The target is a polymorphic toxin type 50 domain-containing protein from Fusobacterium nucleatum.

Target sequence: GINNTTQVTSQNPNASINKTQSGKVPLNVGKQGKHVVGHPNYIAGRSEVTDMQTASNILNDFQGTGQKIERDGKILKEIVDTQGKYTGVFVDEKTGQRSITSRFTIHYDSKGTAHIVPANPNPK

Starting minibinder: SLRRFYRYYRRDRGYTSREIYYMFREYYERYGLPLPSVFSSDSDLDLLDENGEFTSDDFEDLIDEFEF

A model of the two together, with the target as the first chain:
Amino acid sequence: GINNTTQVTSQNPNASINKTQSGKVPLNVGKQGKHVVGHPNYIAGRSEVTDMQTASNILNDFQGTGQKIERDGKILKEIVDTQGKYTGVFVDEKTGQRSITSRFTIHYDSKGTAHIVPANPNPK
Amino acid sequence: SLRRFYRYYRRDRGYTSREIYYMFREYYERYGLPLPSVFSSDSDLDLLDENGEFTSDDFEDLIDEFEF
Repeated sequence: GINNTTQVTSQNPNASINKTQSGKVPLNVGKQGKHVVGHPNYIAGRSEVTDMQTASNILNDFQGTGQKIERDGKILKEIVDTQGKYTGVFVDEKTGQRSITSRFTIHYDSKGTAHIVPANPNPK
Repeated sequence: SLRRFYRYYRRDRGYTSREIYYMFREYYERYGLPLPSVFSSDSDLDLLDENGEFTSDDFEDLIDEFEF
């Protein structure tokens, strides 16, 4: 009995618990900063996430839950709908038009990190 | 390098990442140059844009794939 807590949490066959503990892809702070007003890396004209904590929360709460875009067995990005739990500003890079959105794209990189970019609230 | 050309057109000339992608493909095609693999398949572009938007982040990811 006394060691049950360490054994139970690590070996769930559903993989969802393992993904939460060991499969969490960490935030790429440098890339994410390009999307946060006031961050040293901020670039105007791209979609905006409120702050670094919001990006971390979206990544933690929603990775693995969305529509995955894959190539060669690798997930390149994942589109999630937070249904209003988190919002950001989608910026159309062609027009500069700004829209409030609850949809986000998680961009996975080859270094095993990810960053969060607001997505078009009305995809088409 | 591709990254330098991307930065120039994106930052200094105000082109979108999609415009730069097709501009590079047109340039290689016009001069009969072998198209780099990052630009050789519309399916990669369509895959990145299928349920989202092809953004500067997507193009930067493609370029990073080819930098050593």

The structures here are computed rather than measured, so read every effect on binding as a prediction.

## Mutant 1

What happens on changing the binder's glutamate 53 to isoleucine, in a loop?

Prediction: The mutant comes out about level with the starting design. Neither can be placed reliably on the target, so there are no contacts to compare, and the starting design stays.

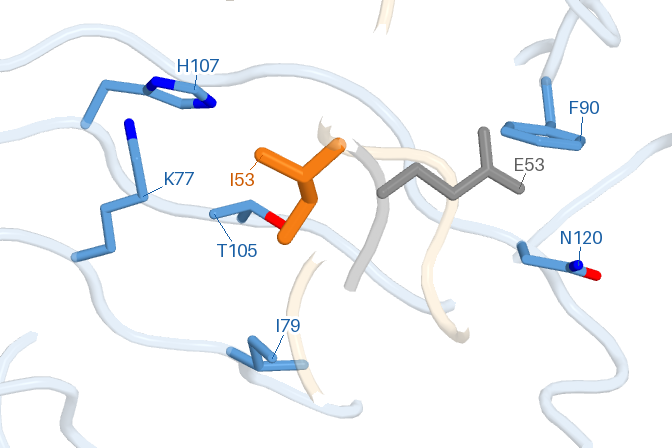
Glutamate 53 to isoleucine near target Lys77 and Asn120, with the old side chain gray, the new one orange and target residues blue. Throughout, dashed lines are the polar contacts of just the one model drawn; the text follows the consensus of the predictions, so the two can differ.

## Mutant 2

What about aspartate 44 to asparagine in helix 3, with serine 56 to alanine in helix 4?

Prediction: This pair comes out far ahead and becomes the best design so far. The binder now has a definite modelled position. Its Asn44 hydrogen-bonds to target Arg71, while its Ala56 rests against target Arg46 and makes a backbone hydrogen bond to target Glu93. This comparison cannot divide the credit between them.

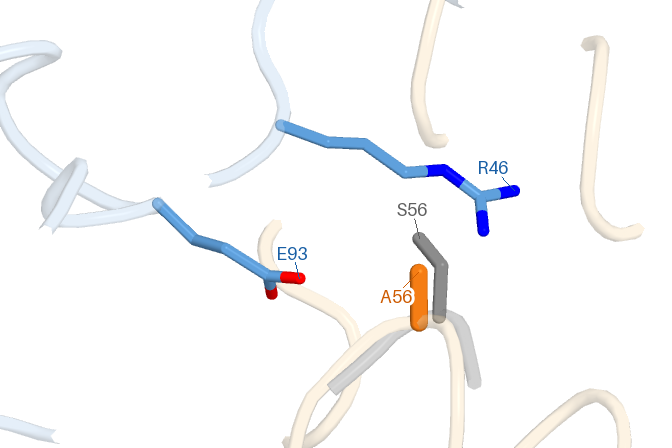
Serine 56 to alanine beside target Arg46 and Glu93.

## Mutant 3

How does the binder fare with threonine 16 to serine in a loop, plus alanine 56 to serine?

Prediction: It falls behind the best design so far. Thr16 lies against target Glu93 and Lys94, whereas serine, a methyl group smaller, keeps only Lys94. Ser56 retains alanine's contacts and adds a hydrogen bond to Glu93, but binder Asn44 loses its bond to target Arg71. The losses may outweigh that gain.

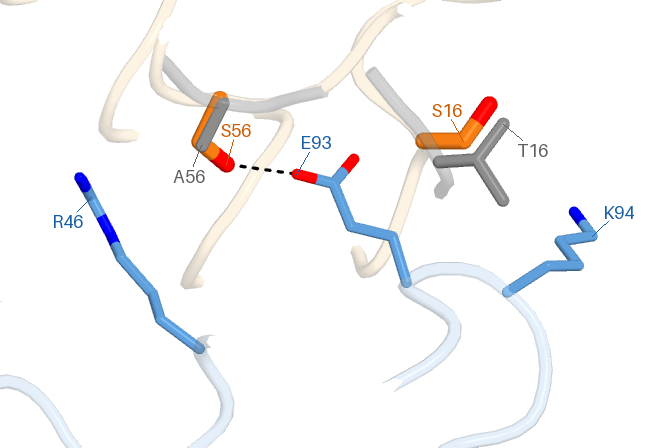
Threonine 16 to serine and alanine 56 to serine, with target Arg46, Glu93 and Lys94.

## Mutant 4

What comes of leucine 48 to valine in helix 3, together with glutamate 53 to glycine?

Prediction: The pair is tolerated, with no real gain, and is not kept. Neither residue at 48 steadily contacts the target. Binder Glu53 hydrogen-bonds to target Lys77 and Asn120, while glycine only brushes Lys77, suggesting that those bonds are dispensable here.

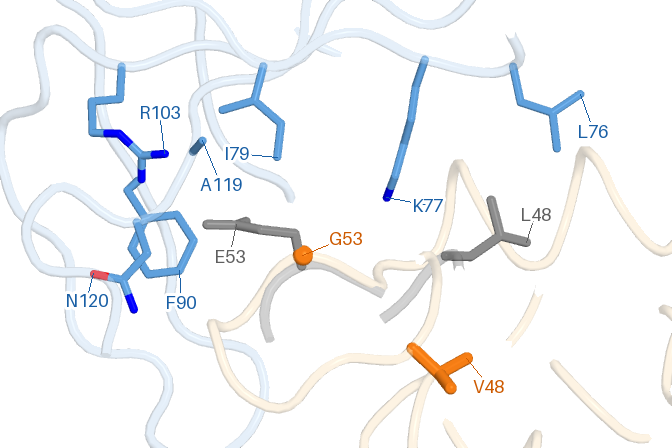
Leucine 48 to valine and glutamate 53 to glycine, with target Leu76, Lys77 and Asn120.

## Mutant 5

What if we change serine 43 to glutamine in helix 3 and threonine 55 to lysine in a loop?

Prediction: The combination is very damaging, leaving no reliable binding position. Ser43 had hydrogen-bonded to target Arg71, and Thr55 had grazed target Glu93. Either longer side chain might fit poorly, but their effects cannot be separated.

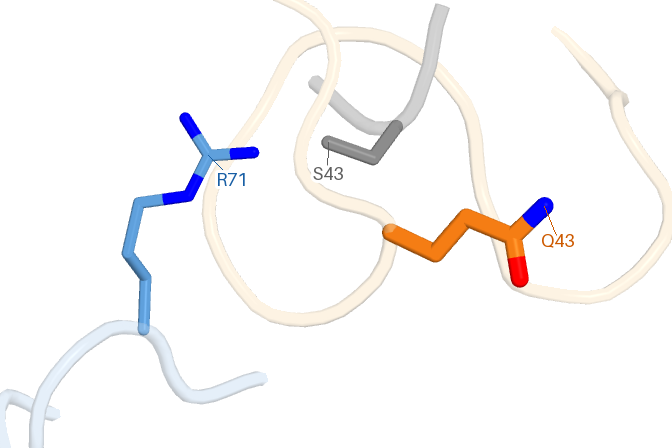
Serine 43 to glutamine near target Arg71, overlaid on the earlier design's pose.

## Mutant 6

Where do threonine 16 to lysine and asparagine 44 to aspartate leave the binder?

Prediction: It ends up far behind, with its placement uncertain. The mutations replace both the threonine that sat against target Glu93 and Lys94 and the amide that bonded to target Arg71. Each also adds a charge, and either could be responsible.

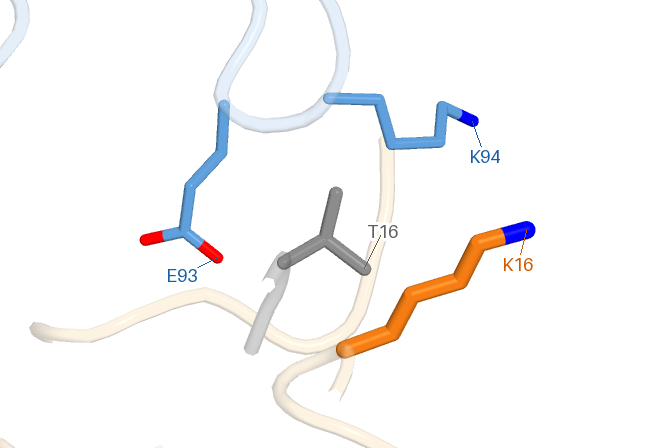
Threonine 16 to lysine beside target Glu93 and Lys94.

## Mutant 7

What is the effect of serine 43 to methionine, with aspartate 57 to isoleucine in helix 4?

Prediction: The mutant trails by a wide margin and has no settled position. Binder Asp57 had hydrogen-bonded to target His35 and His115, formed a salt bridge with Arg46 and nestled against His107 and Val117. Isoleucine cannot supply those polar bonds, and methionine lacks the hydroxyl that bonded to target Arg71. Both losses may matter.

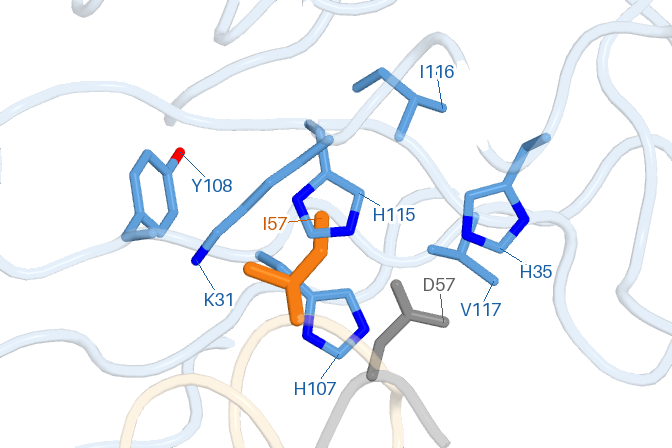
Aspartate 57 to isoleucine among target His35, His107, His115 and Val117, overlaid on the earlier design's pose.

## Mutant 8

What does aspartate 64 to tyrosine do in helix 4?

Prediction: This mutation is highly damaging, and no convincing complex emerges. Asp64 had formed a salt bridge with target Lys31. A bulky, neutral ring cannot replace that pairing of opposite charges, which probably explains the loss.

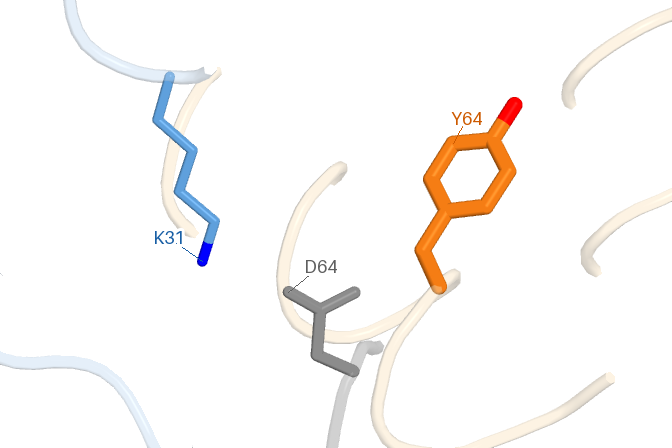
Aspartate 64 to tyrosine beside target Lys31.

## Mutant 9

How do arginine 10 to valine in helix 1 and threonine 16 to leucine play out?

Prediction: They come out behind. Binder Arg10 holds target Glu93 through a salt bridge and a hydrogen bond to its backbone, whereas valine merely grazes target Arg46. Leu16 keeps target Lys94 but also lets go of Glu93, and binder Ser17 loses its backbone bond there. A looser hold on Glu93 is a plausible cause.

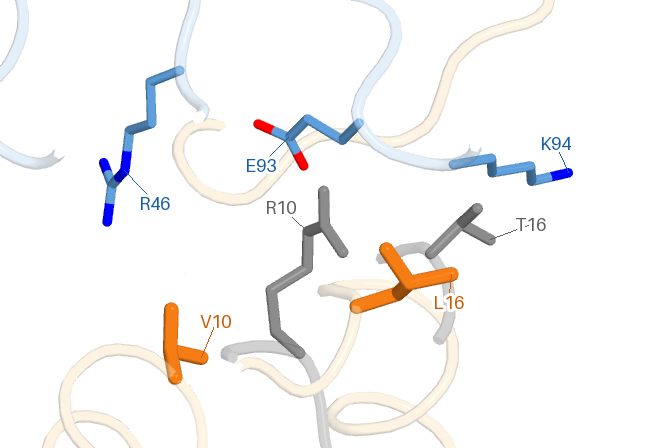
Arginine 10 to valine and threonine 16 to leucine, with target Arg46, Glu93 and Lys94.

## Mutant 10

What follows from glutamate 19 to leucine in helix 2?

Prediction: The design drops far behind and can no longer be placed with confidence. Binder Glu19 had no lasting contact with the target, so the contacts do not explain this result.

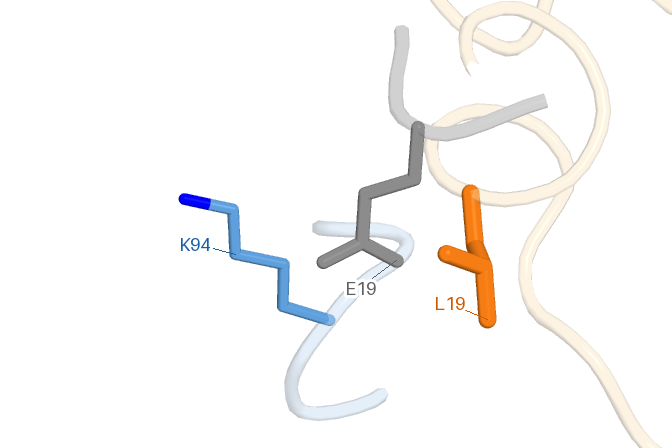
Glutamate 19 to leucine, with target Lys94.

## Mutant 11

What about threonine 55 to valine alongside aspartate 57 to glutamate?

Prediction: Together they are severely damaging, with no dependable complex. Valine keeps threonine's shape near target Glu93 but lacks its hydroxyl. Glutamate keeps aspartate's charge but may be too long for the site between target His35 and His115. Either mutation could account for the result.

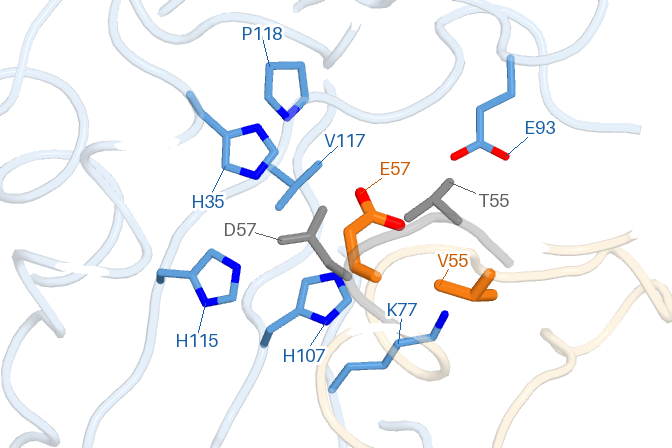
Threonine 55 to valine and aspartate 57 to glutamate near target His35, Glu93 and His115, overlaid on the earlier design's pose.

## Mutant 12

How does threonine 55 to isoleucine fare by itself?

Prediction: It comes out far behind, and the binder's position becomes uncertain. Thr55's faint contact with target Glu93 hardly explains so large an effect. Lysine, valine and isoleucine all remove its hydroxyl, which may help shape the loop, though only isoleucine is tested alone.

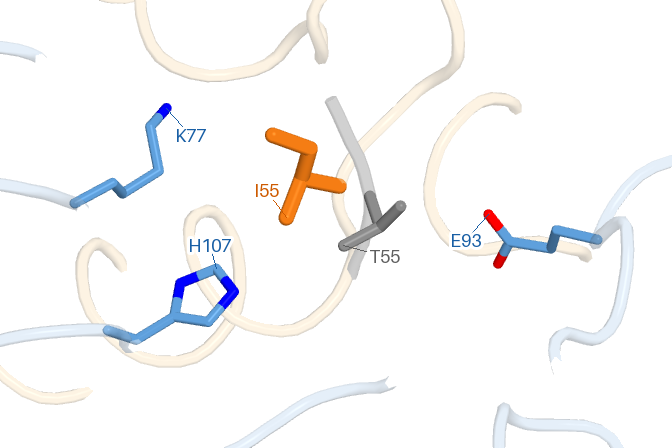
Threonine 55 to isoleucine, with target Lys77, Glu93 and His107.

## Mutant 13

What happens with asparagine 44 to aspartate alone?

Prediction: The reversal is very damaging. The well-defined complex, in which Asn44 bonds to target Arg71, is lost. So Ala56 alone cannot deliver the gain of mutant 2, and Asn44 is needed. Aspartate would ordinarily suit a neighbouring arginine, so that contact does not explain the preference for the neutral amide.

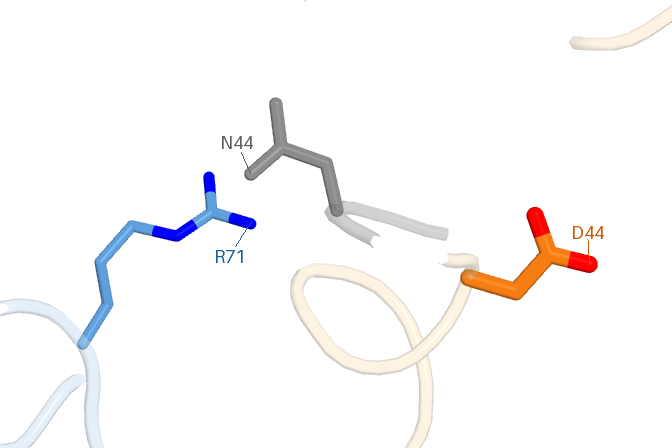
Asparagine 44 to aspartate near target Arg71, overlaid on the earlier design's pose.

## Mutant 14

Where does arginine 10 to aspartate lead, combined with aspartate 58 to glutamate in helix 4?

Prediction: The pair lands far behind, without a trustworthy placement. Arg10 had formed a salt bridge with target Glu93, which an aspartate would be expected to repel. Asp58 had paired with target Lys77, and a longer acid might disturb that geometry. Their separate costs are unknown.

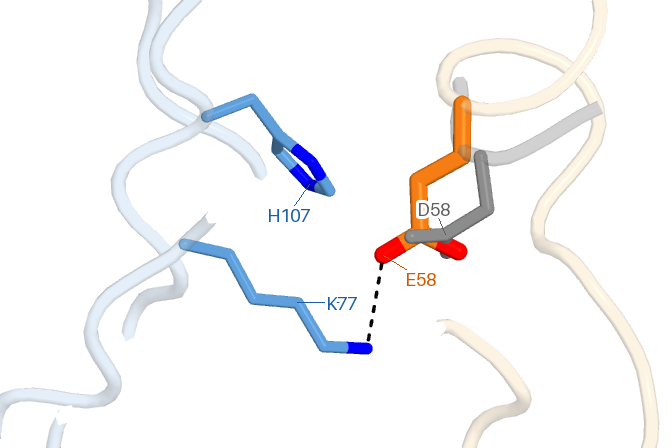
Aspartate 58 to glutamate beside target Lys77 and His107.

## Mutant 15

What does aspartate 49 to arginine do in a loop?

Prediction: It is advantageous, and Arg49 joins the best design so far. Asp49 had no persistent target contact, and arginine only brushes target Gln67. Nearby, however, binder Gly52 gains a backbone hydrogen bond to target Lys77, and binder Thr55 settles against target Glu93. The benefit may be indirect, through a better-seated loop.

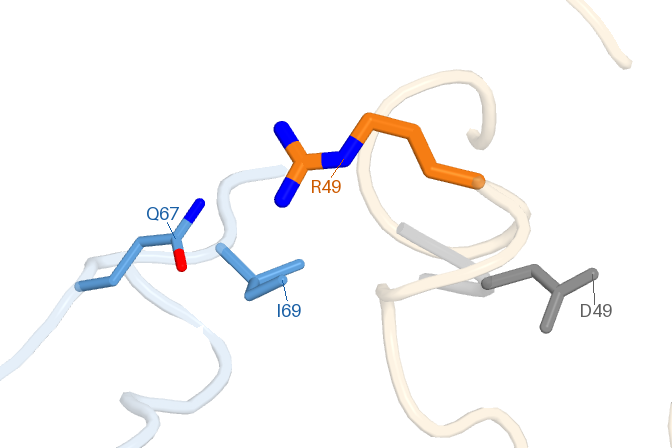
Aspartate 49 to arginine near target Gln67 and Ile69.

## Mutant 16

How does the binder respond to arginine 10 to asparagine?

Prediction: It falls behind. Asparagine still hydrogen-bonds to target Glu93, but no longer lies against it or bonds to its backbone as arginine does. Binder Thr55 and Ala56 also lose contacts with Glu93, and Gly52 loses its bond to target Lys77. As with valine and aspartate, the missing length and positive charge may be to blame.

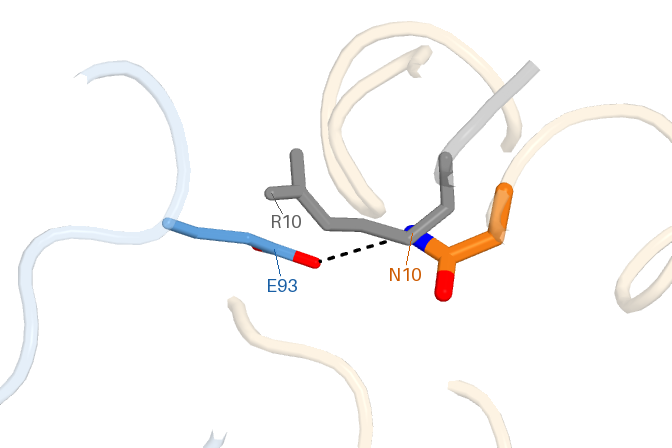
Arginine 10 to asparagine beside target Glu93.

## Mutant 17

What comes of leucine 62 to tyrosine in helix 4?

Prediction: The mutation is highly damaging, leaving no clear binding position. Leu62 had made only glancing contact with target Arg71. The larger ring might crowd its surroundings, but the contacts offer no firm explanation.

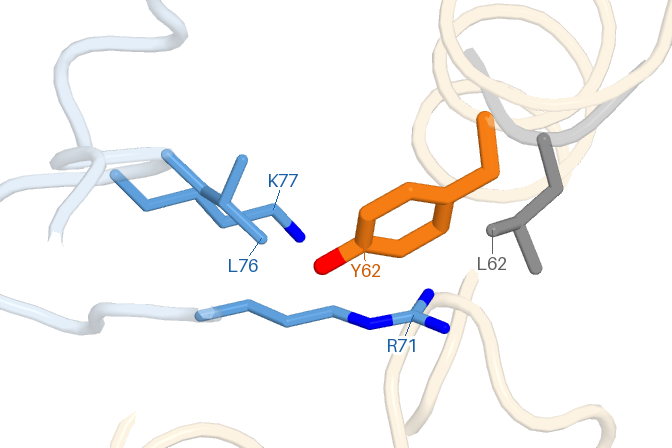
Leucine 62 to tyrosine, with target Arg71, Leu76 and Lys77.

## Mutant 18

What if we change glutamate 53 to aspartate and, at the binder's tail, phenylalanine 68 to glutamine?

Prediction: This mutant comes out ahead, and both mutations are kept. The shorter Asp53 retains the hydrogen bond to the backbone of target Asn120, but gives up the bond to target Lys77 and the packing against Ala119 and Asn120. Neither residue at 68 steadily meets the target. The contacts reveal neither why the pair helps nor which mutation matters.

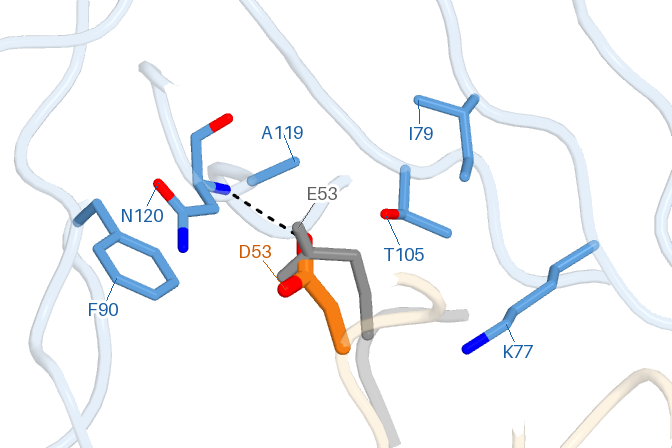
Glutamate 53 to aspartate near target Lys77, Ala119 and Asn120.

## Mutant 19

What is the effect of glutamate 29 to arginine in helix 2?

Prediction: The charge reversal is tolerated, with essentially no change, and is not carried forward. Neither side chain makes a lasting target contact, which probably explains the indifference.

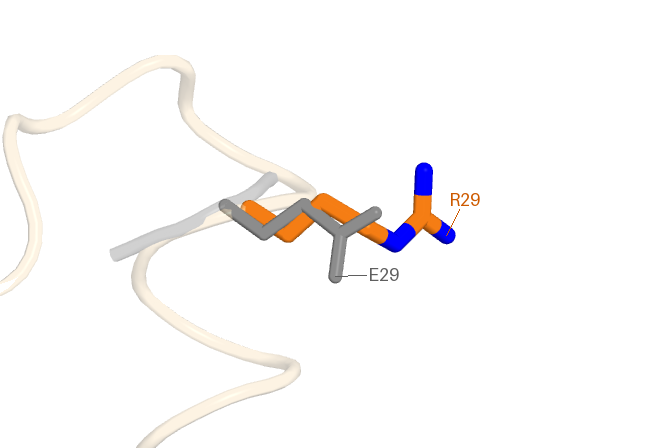
Glutamate 29 to arginine, with no target residue close enough to draw.

## What the predictions favor

The best design overall is mutant 18, far ahead of the start in the prediction and with a confidently modelled interface. It differs from the start by Asn44, Arg49, Asp53, Ala56 and Gln68.

Final minibinder: SLRRFYRYYRRDRGYTSREIYYMFREYYERYGLPLPSVFSSDSNLDLLRENGDFTADDFEDLIDEFEQ

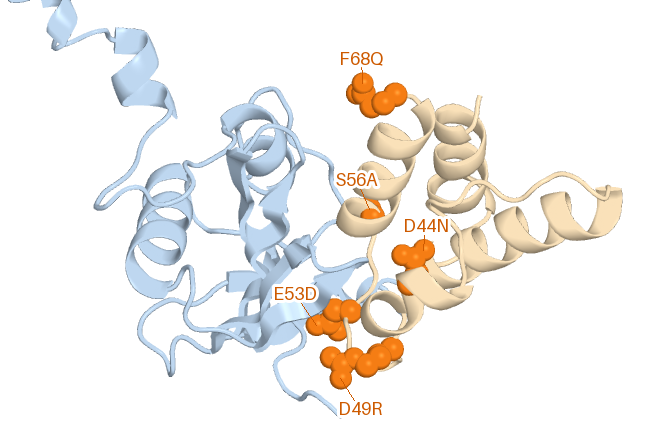
The final complex, with the target pale blue, the binder pale orange and the side chains that differ from the start as orange spheres.

The predictions favor an acidic helix 4 facing the target's basic residues. Binder Asp57 sits among target His35, His107 and His115 and pairs with Arg46. Around it, binder Asp58 pairs with target Lys77, Glu60 with target Lys34 and Arg46, Asp61 and Asp64 with target Lys31, and Glu65 with target Arg71.

Target Glu93 calls for the opposite charge: a long, positive arginine at binder position 10, supported by Thr16, Ser17, Thr55 and the backbone of Ala56. Beside target Arg71, neutral asparagine at binder position 44 is strongly preferred to aspartate. A small serine may suit position 43, though it is never changed alone. Binder Leu47 adds hydrophobic contact with target Ile69 and Leu76.

The predictions argue against stripping the charge from binder positions 10 and 64, and, on the evidence of paired mutations only, against making Asp57 longer or hydrophobic. They also disfavor leucine at 19, isoleucine at 55 and tyrosine at 62. Those positions make little or no contact with the target when mutated, so sparse contact is no guarantee that a residue is free to change.